The binder covered a broad, mostly helical and largely hydrophobic surface of the target, a MurR/RpiR family transcriptional regulator from Amedibacillus dolichus. A few strands and loops completed the site. Nothing was tested at the bench: the structures and all effects on binding were model predictions.

Target sequence: MKMSVLVKLREYHTLSNSENEVRMYILRNSKKVISMSTQELAAKSYTSPATVIRLCKRLELKGYSELKIQLASEIKAFETMNLDVVDQTTFKKGDSLTELIDKVTDISIHSIEETRLLLDYEVLLCVARQIMDASIIDLYGVGASNNIAFDAGYKFMRIGKSISCLSLIDRQRIQAINSDSSHFAIIISYSGETPEIIEIAKILEKNNVPAVSITGSIQNQLVNLVEYNLFVSSRESNF

Starting binder sequence: MKKRVKDLFKSLLRSFLISFVINLILIEVAKQKGNKDNVKKAIKMYISDVLYYFISSILSIYYFLNNDDDDDD

Folding the sequences together gives this model.
């Protein structure tokens, strides 16, 4: 199974300080990195070319050239899939029920495929183990994401897990304040930029609460505040 | 009006994809616990989510496209 280089970079937490500087620079500047030499990346991340090569080897890549090729391919694939699917399957007045079923099905299959390409199976396994070991699962989300959080809570209850999910944002903040490392947090924010959620994530980080984000963007504030990230296909569009 | 339908469907799709990932987590947790009944429950909840998403999406879009009496700007 070919796993995303961008996802690997986000989930890699056992790097040296120098390797971590290269990792963070790539995550923040992925489009620019495609056109950089090893020396340029090293200079921009305040490290050495040897550090860049060591990071590539930890990612199980043959070298920096392979990193650039995979990074470019991933960025192009995400941009192409998002734009082509939405533009080609626009719903029209007069569509029959059969046509709507076909269009919804086609868009949904493509979006599931994009989400599958973004999945880091090892992160999924780690999150599952953390949930098994946690004394309680705390769920966070606002607006529509709060509805999803409540539904998720019910599902975890049905398989025997203790959960806490609250509606009001002030109560979610109190939930985070009272959390410790025996909890596991599931944070749902499609944009990963919701101010109240970012505040909660900072509280959880301060309290050393292990957490997973579920978000639609691989580059947002939330992903830098939590230990685990799982990504869904983004329709954060240029609309 | 077509912008409203696109925004509605995007919202439904976003919610479904997040639930899809949650269901994958649920199935894996149930598998790691080794409880066959919990795995069956997790799979049934996933199938229920898929059915609900498709029915809700198709009916909502069909309804809005056929009941949109929006006046010309």
């Amino acid at each position: 199974m070919k796993m995303s280089v961008l996802v690997k970079l986000r989930e890699y937490h056992t790097l040296s300080n120098s390797e971590n500087e290269v990792r963070m620079y790539i995550l923040r500047n992925s489009k620019k990195v495609i056109s950089m030499s090893t020396q340029e990346l090293a200079a921009k991340s305040y490290t050495s070319p040897a550090t860049v090569i060591r990071l590539c080897k930890r990612l199980e890549l043959k070298g920096y050239s392979e990193l650039k090729i995979q990074l470019a391919s991933e960025i192009k694939a995400f941009e192409t899939m998002n734009l082509d699917v939405v533009d080609q399957t626009t719903f029209k007045k007069g569509d029959s029920l059969t046509e709507l079923i076909d269009k919804v099905t086609d868009i949904s299959i493509h979006s599931i495929e994009e989400t599958r390409l973004l999945l880091d199976y090892e992160v999924l396994l780690c999150v599952a183990r953390q949930i098994m070991d946690a004394s309680i699962i705390d769920l966070y989300g606002v607006g529509a994401s709060n509805n999803i959080a409540f539904d998720a809570g019910y599902k975890f209850m049905r398989i025997g897990k203790s959960i806490s999910c609250l509606s009001l944002i002030d109560r979610q903040r109190i939930q985070a304040i009272n959390s410790d490392s025996s909890h596991f947090a599931i944070i749902i924010s499609y944009s990963g930029e919701t101010p109240e959620i970012i505040e909660i994530a900072k509280i959880l980080e301060k309290n050393n609460v292990p957490a997973v984000s579920i978000t639609g963007s691989i580059q947002n504030q939330l992903v830098n505040l939590v230990e685990y990230n799982l990504f869904v296909s983004s329709r954060e569009s240029n609309f | 009006m077509k912008k409203r339908v696109k925004d509605l469907f995007k919202s439904l799709l976003r919610s479904f994809l997040i639930s899809f990932v949650i269901n994958l987590i649920l199935i894996e947790v149930a598998k790691q616990k080794g409880n066959k009944d919990n795995v069956k429950k997790a799979i049934k909840m996933y199938i229920s989510d898929v059915l609900y998403y498709f029915i809700s999406s198709i009916l909502s879009i069909y309804y809005f496209l056929n009941n949109d009496d929006d006046d010309d700007d």

The 73-residue minibinder met this surface with two helices. The first ran from the target's Phe91, past Ile112, Ile148 and Val232, to Ala128 and Ile159. The second returned past Lys155 and Ser108 to Val104 and Leu97. Below, residues numbered up to 73 are the binder's, and higher numbers are the target's. Each design was made from the current lead, initially the starting sequence, and compared with it.

The first design had glutamate in place of Lys10, alanine in place of Leu17 and valine in place of Tyr53. Lys10 had rested on Phe239, Leu17 had reached Ser111, Ile112, Val232 and Ser233, and Tyr53 had hydrogen-bonded to Ser108. Together the edits greatly weakened the predicted interaction and were dropped. Ala17 kept only Val232, Val53 had no lasting contact, and Glu10 sat near the like-charged Glu236. Lost packing, the missing hydrogen bond and repulsion could all have contributed.

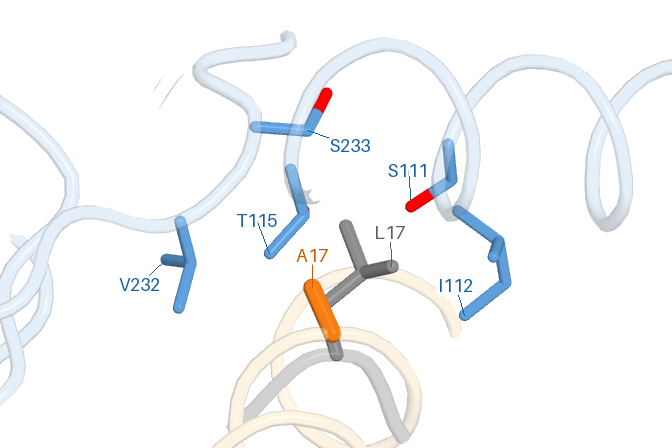
Alanine in place of Leu17 near Ser111, Ile112 and Val232, with the old side chain gray, the new one orange and target residues blue. In every panel, a dashed line is a polar contact in that particular model; some don't hold up in repeat predictions, and the text doesn't count them.

Next came glutamate in place of Lys2, lysine in place of Phe9 and glutamate in place of Ser15. Lys2 had grazed Phe91, Phe9 had lain against Phe91, Val104 and Ile107, and Ser15 had touched Ile148. Versus the current lead, this was probably the weaker binder, and it was set aside. Glu2 lost contact, Lys9 met only Phe239, and Glu15 lay against Ala144 and Ile148. Removing an aromatic ring from a hydrophobic patch was a plausible cause, though not an isolated one.

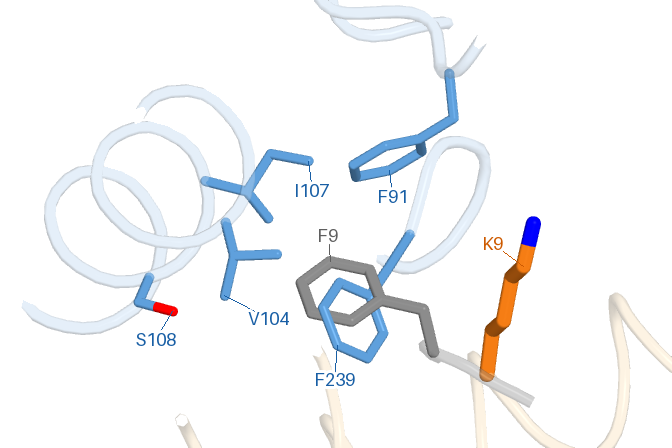
Lysine in place of Phe9, with the target's Phe91, Val104, Ile107 and Phe239.

Threonine in place of Ser19 was tried alone, at a first-helix position that only brushed Ile148 and Lys155. Predicted affinity stayed about level, and serine was retained. Thr19 brushed the same residues and Asp151, so its extra methyl group apparently found little to bury.

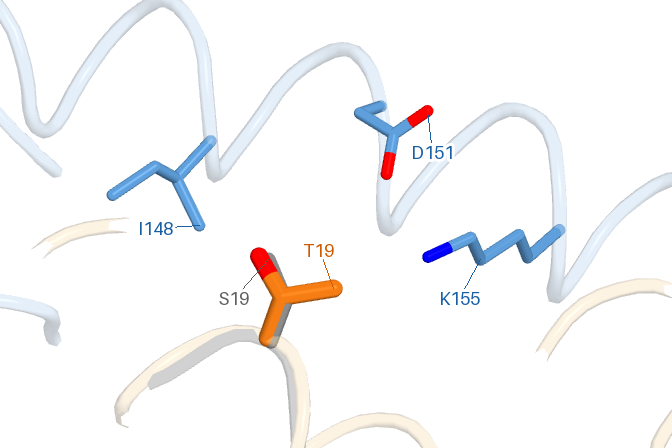
Threonine in place of Ser19, with the target's Ile148, Asp151 and Lys155.

Another design combined valine in place of Ser19, glutamine in place of Leu26 and glutamate in place of Ile58. Ser19 was peripheral, while Leu26 had nestled against Lys155, Phe156 and Ile159, and Ile58 against Leu97, Ile101 and Val104. In terms of predicted binding, it was far inferior to the current lead and was discarded. Val19 settled on Ile148, and Gln26 hydrogen-bonded to the Ala152 backbone while staying beside Phe156 and Ile159. Glu58 lost Leu97 and faced Ile101 and Val104. Taking polar groups out of water and into these greasy sites probably cost more than the new hydrogen bond repaid.

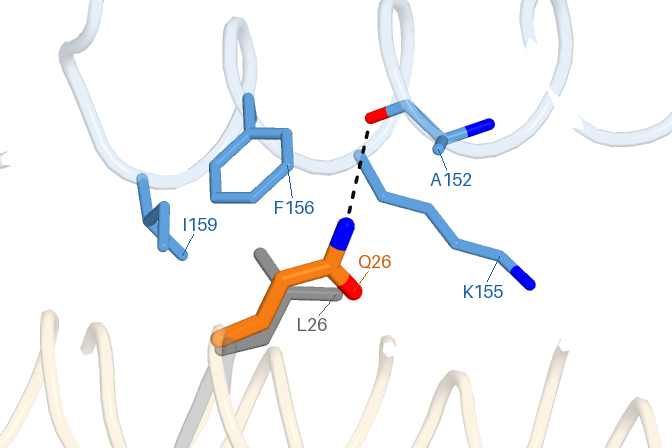
Glutamine in place of Leu26, with the target's Ala152, Lys155, Phe156 and Ile159.

Valine in place of Ile25 shortened a side chain that touched Leu124, Val127, Phe156 and Leu230. The edit had a roughly neutral influence on modelled binding and was not kept. Val25 retained only Val127, while the binder's Glu28 picked up Leu124. The contacts did not explain why so much lost packing mattered so little.

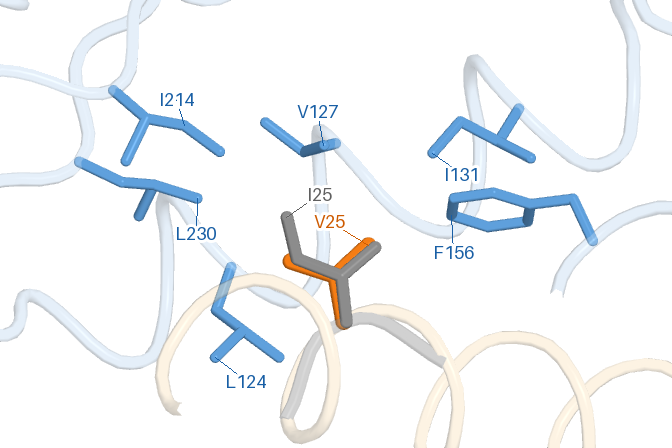
Valine in place of Ile25, with the target's Leu124, Val127, Phe156 and Leu230.

The following design had leucine in place of Gln32, arginine in place of Met45 and leucine in place of Phe54. Gln32 had hydrogen-bonded to the Leu125 backbone and touched Ala128 and Met132. Met45 had lain along Lys155 and Arg158, and Phe54 on Val104, Thr105 and Ser108. The set left the predicted interaction essentially alone, so the current lead stood. Leu32 met Ala128, Arg129 and Met132, whereas Leu54 only skimmed the target. Arg45 formed a salt bridge with Asp151 but sat near the positive Lys155 and Arg158. Gains and losses may have cancelled.

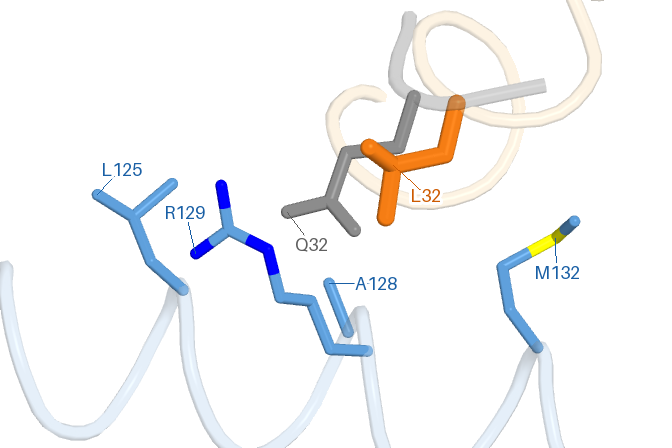
Leucine in place of Gln32, with the target's Leu125, Ala128, Arg129 and Met132.

Valine in place of Leu26 was a single edit at the first-helix position facing Lys155, Phe156 and Ile159. Versus the current lead, the variant was predicted to be the stronger binder, and it took over that role. Val26 kept the same partners. Nearby, the binder's Asn23 came to rest on Lys155 and Ala30 on Ile159, although the more distant Leu17 lost Ser233. A shorter side chain that was still hydrophobic may have let the helix sit closer.

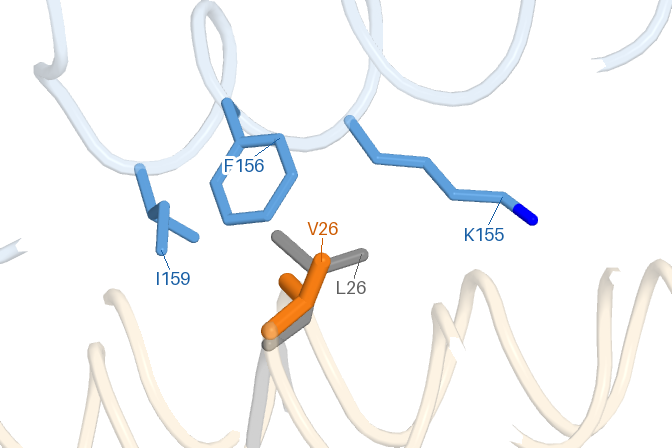
Valine in place of Leu26, with the target's Lys155, Phe156 and Ile159.

Arginine in place of Lys6 altered a residue with no persistent target contact in the current lead. Computed affinity was essentially flat, and lysine stayed. Arg6 just reached Val86; elsewhere, Leu17 regained Ser233 and Asp70 paired with Lys93. Exchanging positive side chains at an exposed edge presumably changed little.

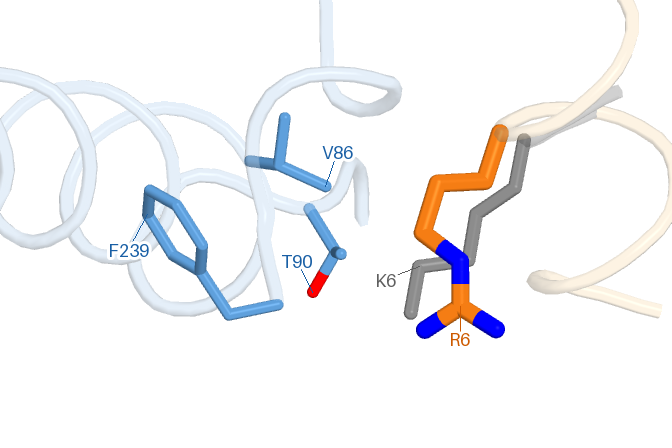
Arginine in place of Lys6, with the target's Val86, Thr90 and Phe239.

Serine in place of Lys33, tyrosine in place of Asn38 and valine in place of Ile58 were tried together. Lys33 had touched Met132, Asn38 had hydrogen-bonded to the Ile159 backbone, and Ile58 had met Ile101 and Val104. For binding the target, the design was predicted to be superior, and it became the current lead. Ser33 kept Met132, Tyr38 lay over Ile159 and Gly160, and Val58 added Leu97. The binder's Val29 also reached Lys161, and Phe54 traded Ser108 for Ile101. Better nonpolar fit may have outweighed the hydrogen bonds lost from positions 23 and 38, but no single edit could be credited.

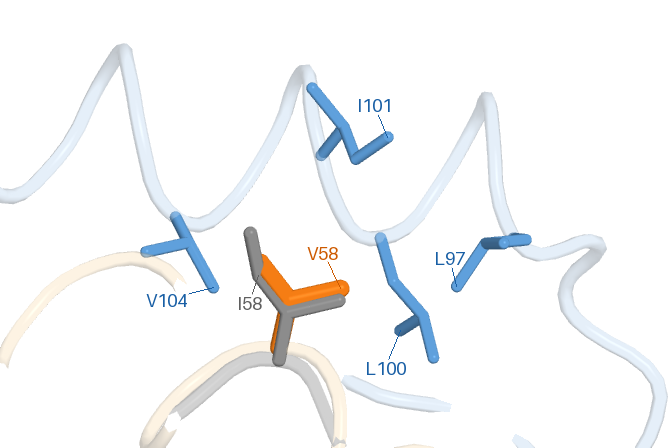
Valine in place of Ile58, with the target's Leu97, Leu100, Ile101 and Val104.

Leucine in place of Ile22 changed the branching of a first-helix side chain lying against Ala152 and Ile214. It neither clearly favored nor disfavored predicted binding and was not adopted. Leu22 kept both partners, suggesting that the site accepted either shape.

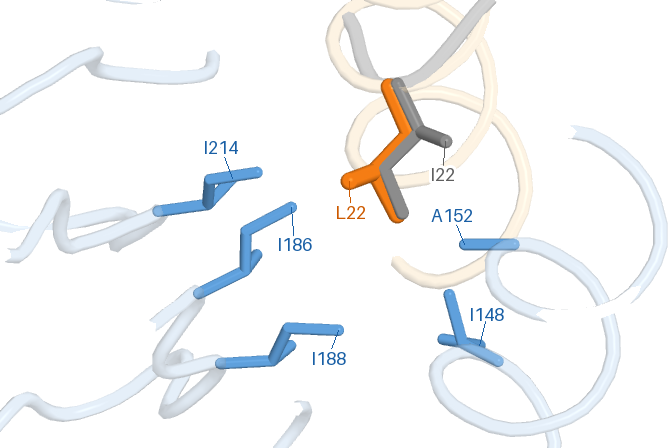
Leucine in place of Ile22, with the target's Ile148, Ala152, Ile188 and Ile214.

The next edits were threonine in place of Lys2, lysine in place of Leu13 and aspartate in place of Ser15. Lys2 had lightly touched Phe91, Leu13 had rested on Ser111, and Ser15 had grazed Ile148. The modelled interaction came through much as before, and none was carried forward. Thr2 made no lasting contact, Lys13 kept Ser111, and Asp15 leaned on Ile148. These positions were probably exposed enough for charges to stay in water.

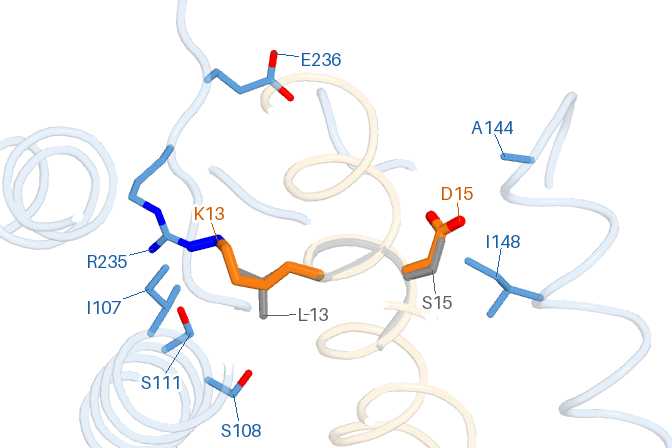
Lysine in place of Leu13 and aspartate in place of Ser15, with the target's Ser111, Ala144 and Ile148.

Glutamine in place of Val5 came with leucine in place of Val26 and glutamate in place of Gln32. Val5 had touched Phe91, Val26 had met Lys155, Phe156 and Ile159, and Gln32 had touched Ala128 and hydrogen-bonded to the Arg129 backbone. This was probably a weaker binder than the current lead, and it was dropped. Gln5 lost Phe91, while Glu32 formed a salt bridge with Arg129. Leu26 kept valine's partners, but the packing of Asn23 on Lys155 and Ala30 on Ile159 disappeared. That fitted the earlier preference for valine, though the other edits may have shared the cost.

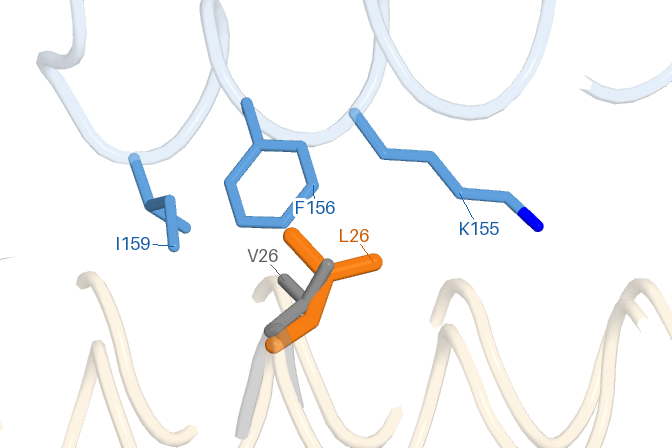
Leucine in place of Val26, with the target's Lys155, Phe156 and Ile159.

Another design had phenylalanine in place of Lys6, leucine in place of Ile22 and proline in place of Asp70. Lys6 now touched Phe239, Ile22 lay against Ala152 and Ile214, and Asp70, in the tail, had no stable partner. Predicted affinity hardly moved, so the current lead remained. Phe6 met Val86, Asp87 and Gln88, Leu22 again matched isoleucine's contacts, and Pro70 stayed free. The new edge contacts apparently added little, or were offset as Lys10 left Phe239 and Val58 left Leu97.

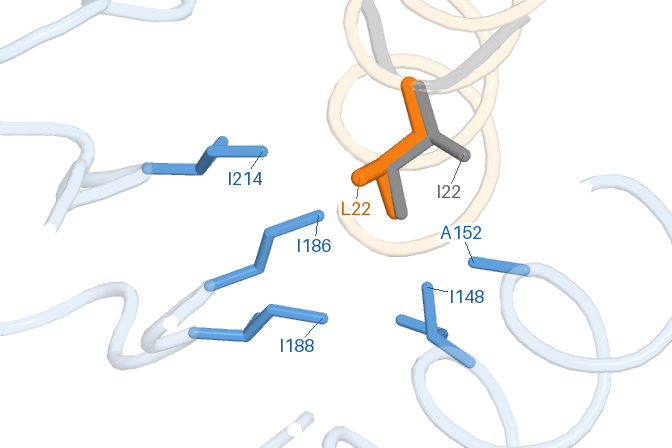
Leucine in place of Ile22, with the target's Ala152, Ile186 and Ile214.

Leucine in place of Phe9 was combined with proline in place of Ala30 and glutamate in place of Gln32. Phe9 had spanned Phe91, Val104, Ile107 and Phe239, Ala30 had touched Ile159, and Gln32 had bonded to the Arg129 backbone. In modelled binding, the design was inferior to the current lead and was not kept. Leu9 reached only Phe91, and Pro30, a residue that tends to distort helices, scarcely met Ile159. Either could have accounted for the decline. Glu32 again paired with Arg129 without rescuing the design.

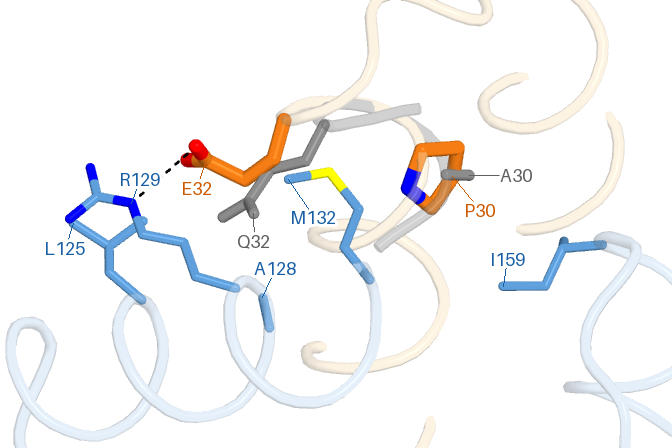
Glutamate in place of Gln32 and proline in place of Ala30, with the target's Arg129, Met132 and Ile159.

Tyrosine in place of Glu28 was tried alone, where the first helix passed Leu125 and Ala128. The edit disfavored predicted binding, and glutamate stayed. Tyr28 kept both partners and Lys41 gained Arg158, but Val21 lost Ile214 and Val232, and Val5 lost Phe91. The bulky ring may have shifted the helix away from its packing elsewhere.

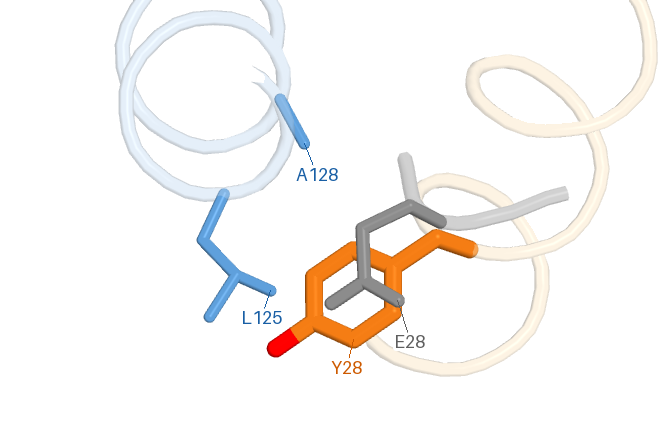
Tyrosine in place of Glu28, with the target's Leu125 and Ala128.

Isoleucine in place of Val5 enlarged a side chain resting on Phe91. It left the computed interaction about the same and was not adopted. Ile5 only brushed Phe91, and Val58 lost Leu97, so the added carbon seemed to buy no extra packing.

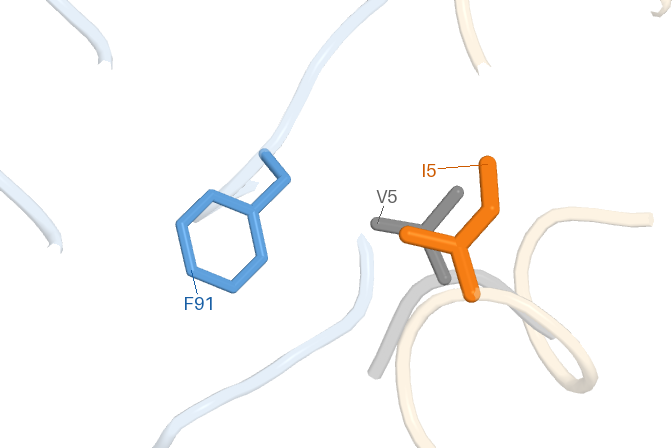
Isoleucine in place of Val5, with the target's Phe91.

Glutamate in place of Met1 came with histidine in place of Tyr62 and tryptophan in place of Leu65. Met1 had no regular partner. Late in the second helix, Tyr62 had covered Leu97 and Leu100, and Leu65 had touched Phe91, Lys92, Lys93 and Leu100. The variant was probably as good a binder as the current lead, which was retained. Glu1 stayed free, His62 kept Leu100, and Trp65 kept Lys92 and Lys93. This end of the interface seemed tolerant of thinner contact.

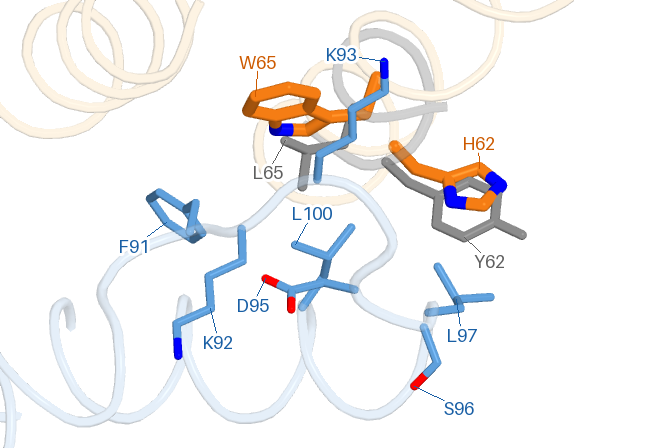
Tryptophan in place of Leu65 and histidine in place of Tyr62, with the target's Lys92, Lys93, Leu97 and Leu100.

A further design had aspartate in place of Val29, alanine in place of Phe54 and glutamine in place of Tyr62. Val29 had sat among Ala128, Ile131, Met132, Ile159 and Lys161. Phe54 had covered Ile101, Val104 and Thr105, and Tyr62 had covered Leu97 and Leu100. Predicted affinity went down, and the edits were discarded. Asp29 gained a salt bridge with Lys161 and a hydrogen bond to the Met132 backbone, but its charge lay against Ile131 and Ile159. Ala54 lost contact, and Gln62 kept only Leu100. Since thinner contacts at 54 and 62 had been tolerated in other combinations, the partly buried charge was a reasonable but unproven suspect.

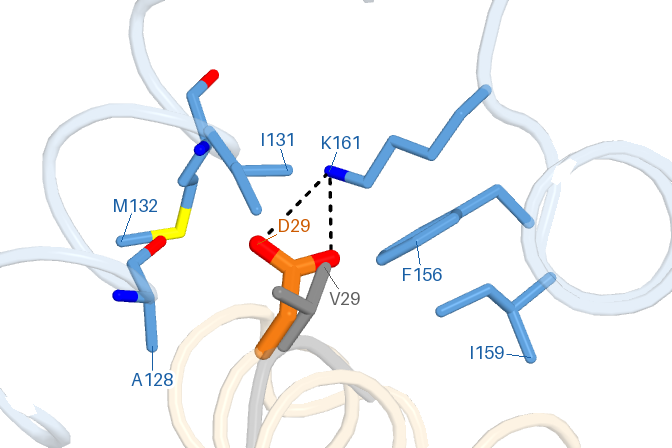
Aspartate in place of Val29, with the target's Ile131, Met132, Ile159 and Lys161.

The best design overall carried valine in place of Leu26, serine in place of Lys33, tyrosine in place of Asn38 and valine in place of Ile58. It was predicted to bind better than the starting design, with a confidently modelled interface.

Final binder sequence: MKKRVKDLFKSLLRSFLISFVINLIVIEVAKQSGNKDYVKKAIKMYISDVLYYFISSVLSIYYFLNNDDDDDD

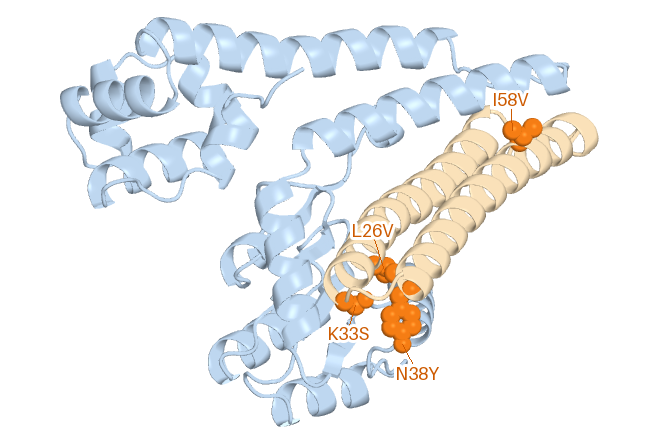
The whole final complex, with the target pale blue, the binder pale orange and side chains that differ from the start as orange spheres.

For this target, the predictions favored a long hydrophobic face fitted with modestly sized side chains. The binder's Leu17, Ile18, Val21, Ile22 and Ile25 formed its middle, covering the target's Ile112, Ile148, Ile214, Leu230 and Val232, with room for leucine at 22 or valine at 25. The clearest preference was valine over leucine at 26, against Phe156 and Ile159. Evidence from combined edits also favored phenylalanine at 9, a small nonpolar residue at 29, and Ser33, Tyr38 and Val58 as a set. Tyr53 supplied a hydrogen bond to Ser108, while positions 2, 6, 13, 15, 19, 62 and 65 accepted some variation.

The models argued against a bulky ring at 28 and, less certainly, against trimming Leu17 and Tyr53, proline at 30, and polar or charged side chains at 9, 26, 29 or 58. No design that added a salt bridge at an edited position improved predicted binding, so such pairs looked like poor substitutes for close nonpolar packing.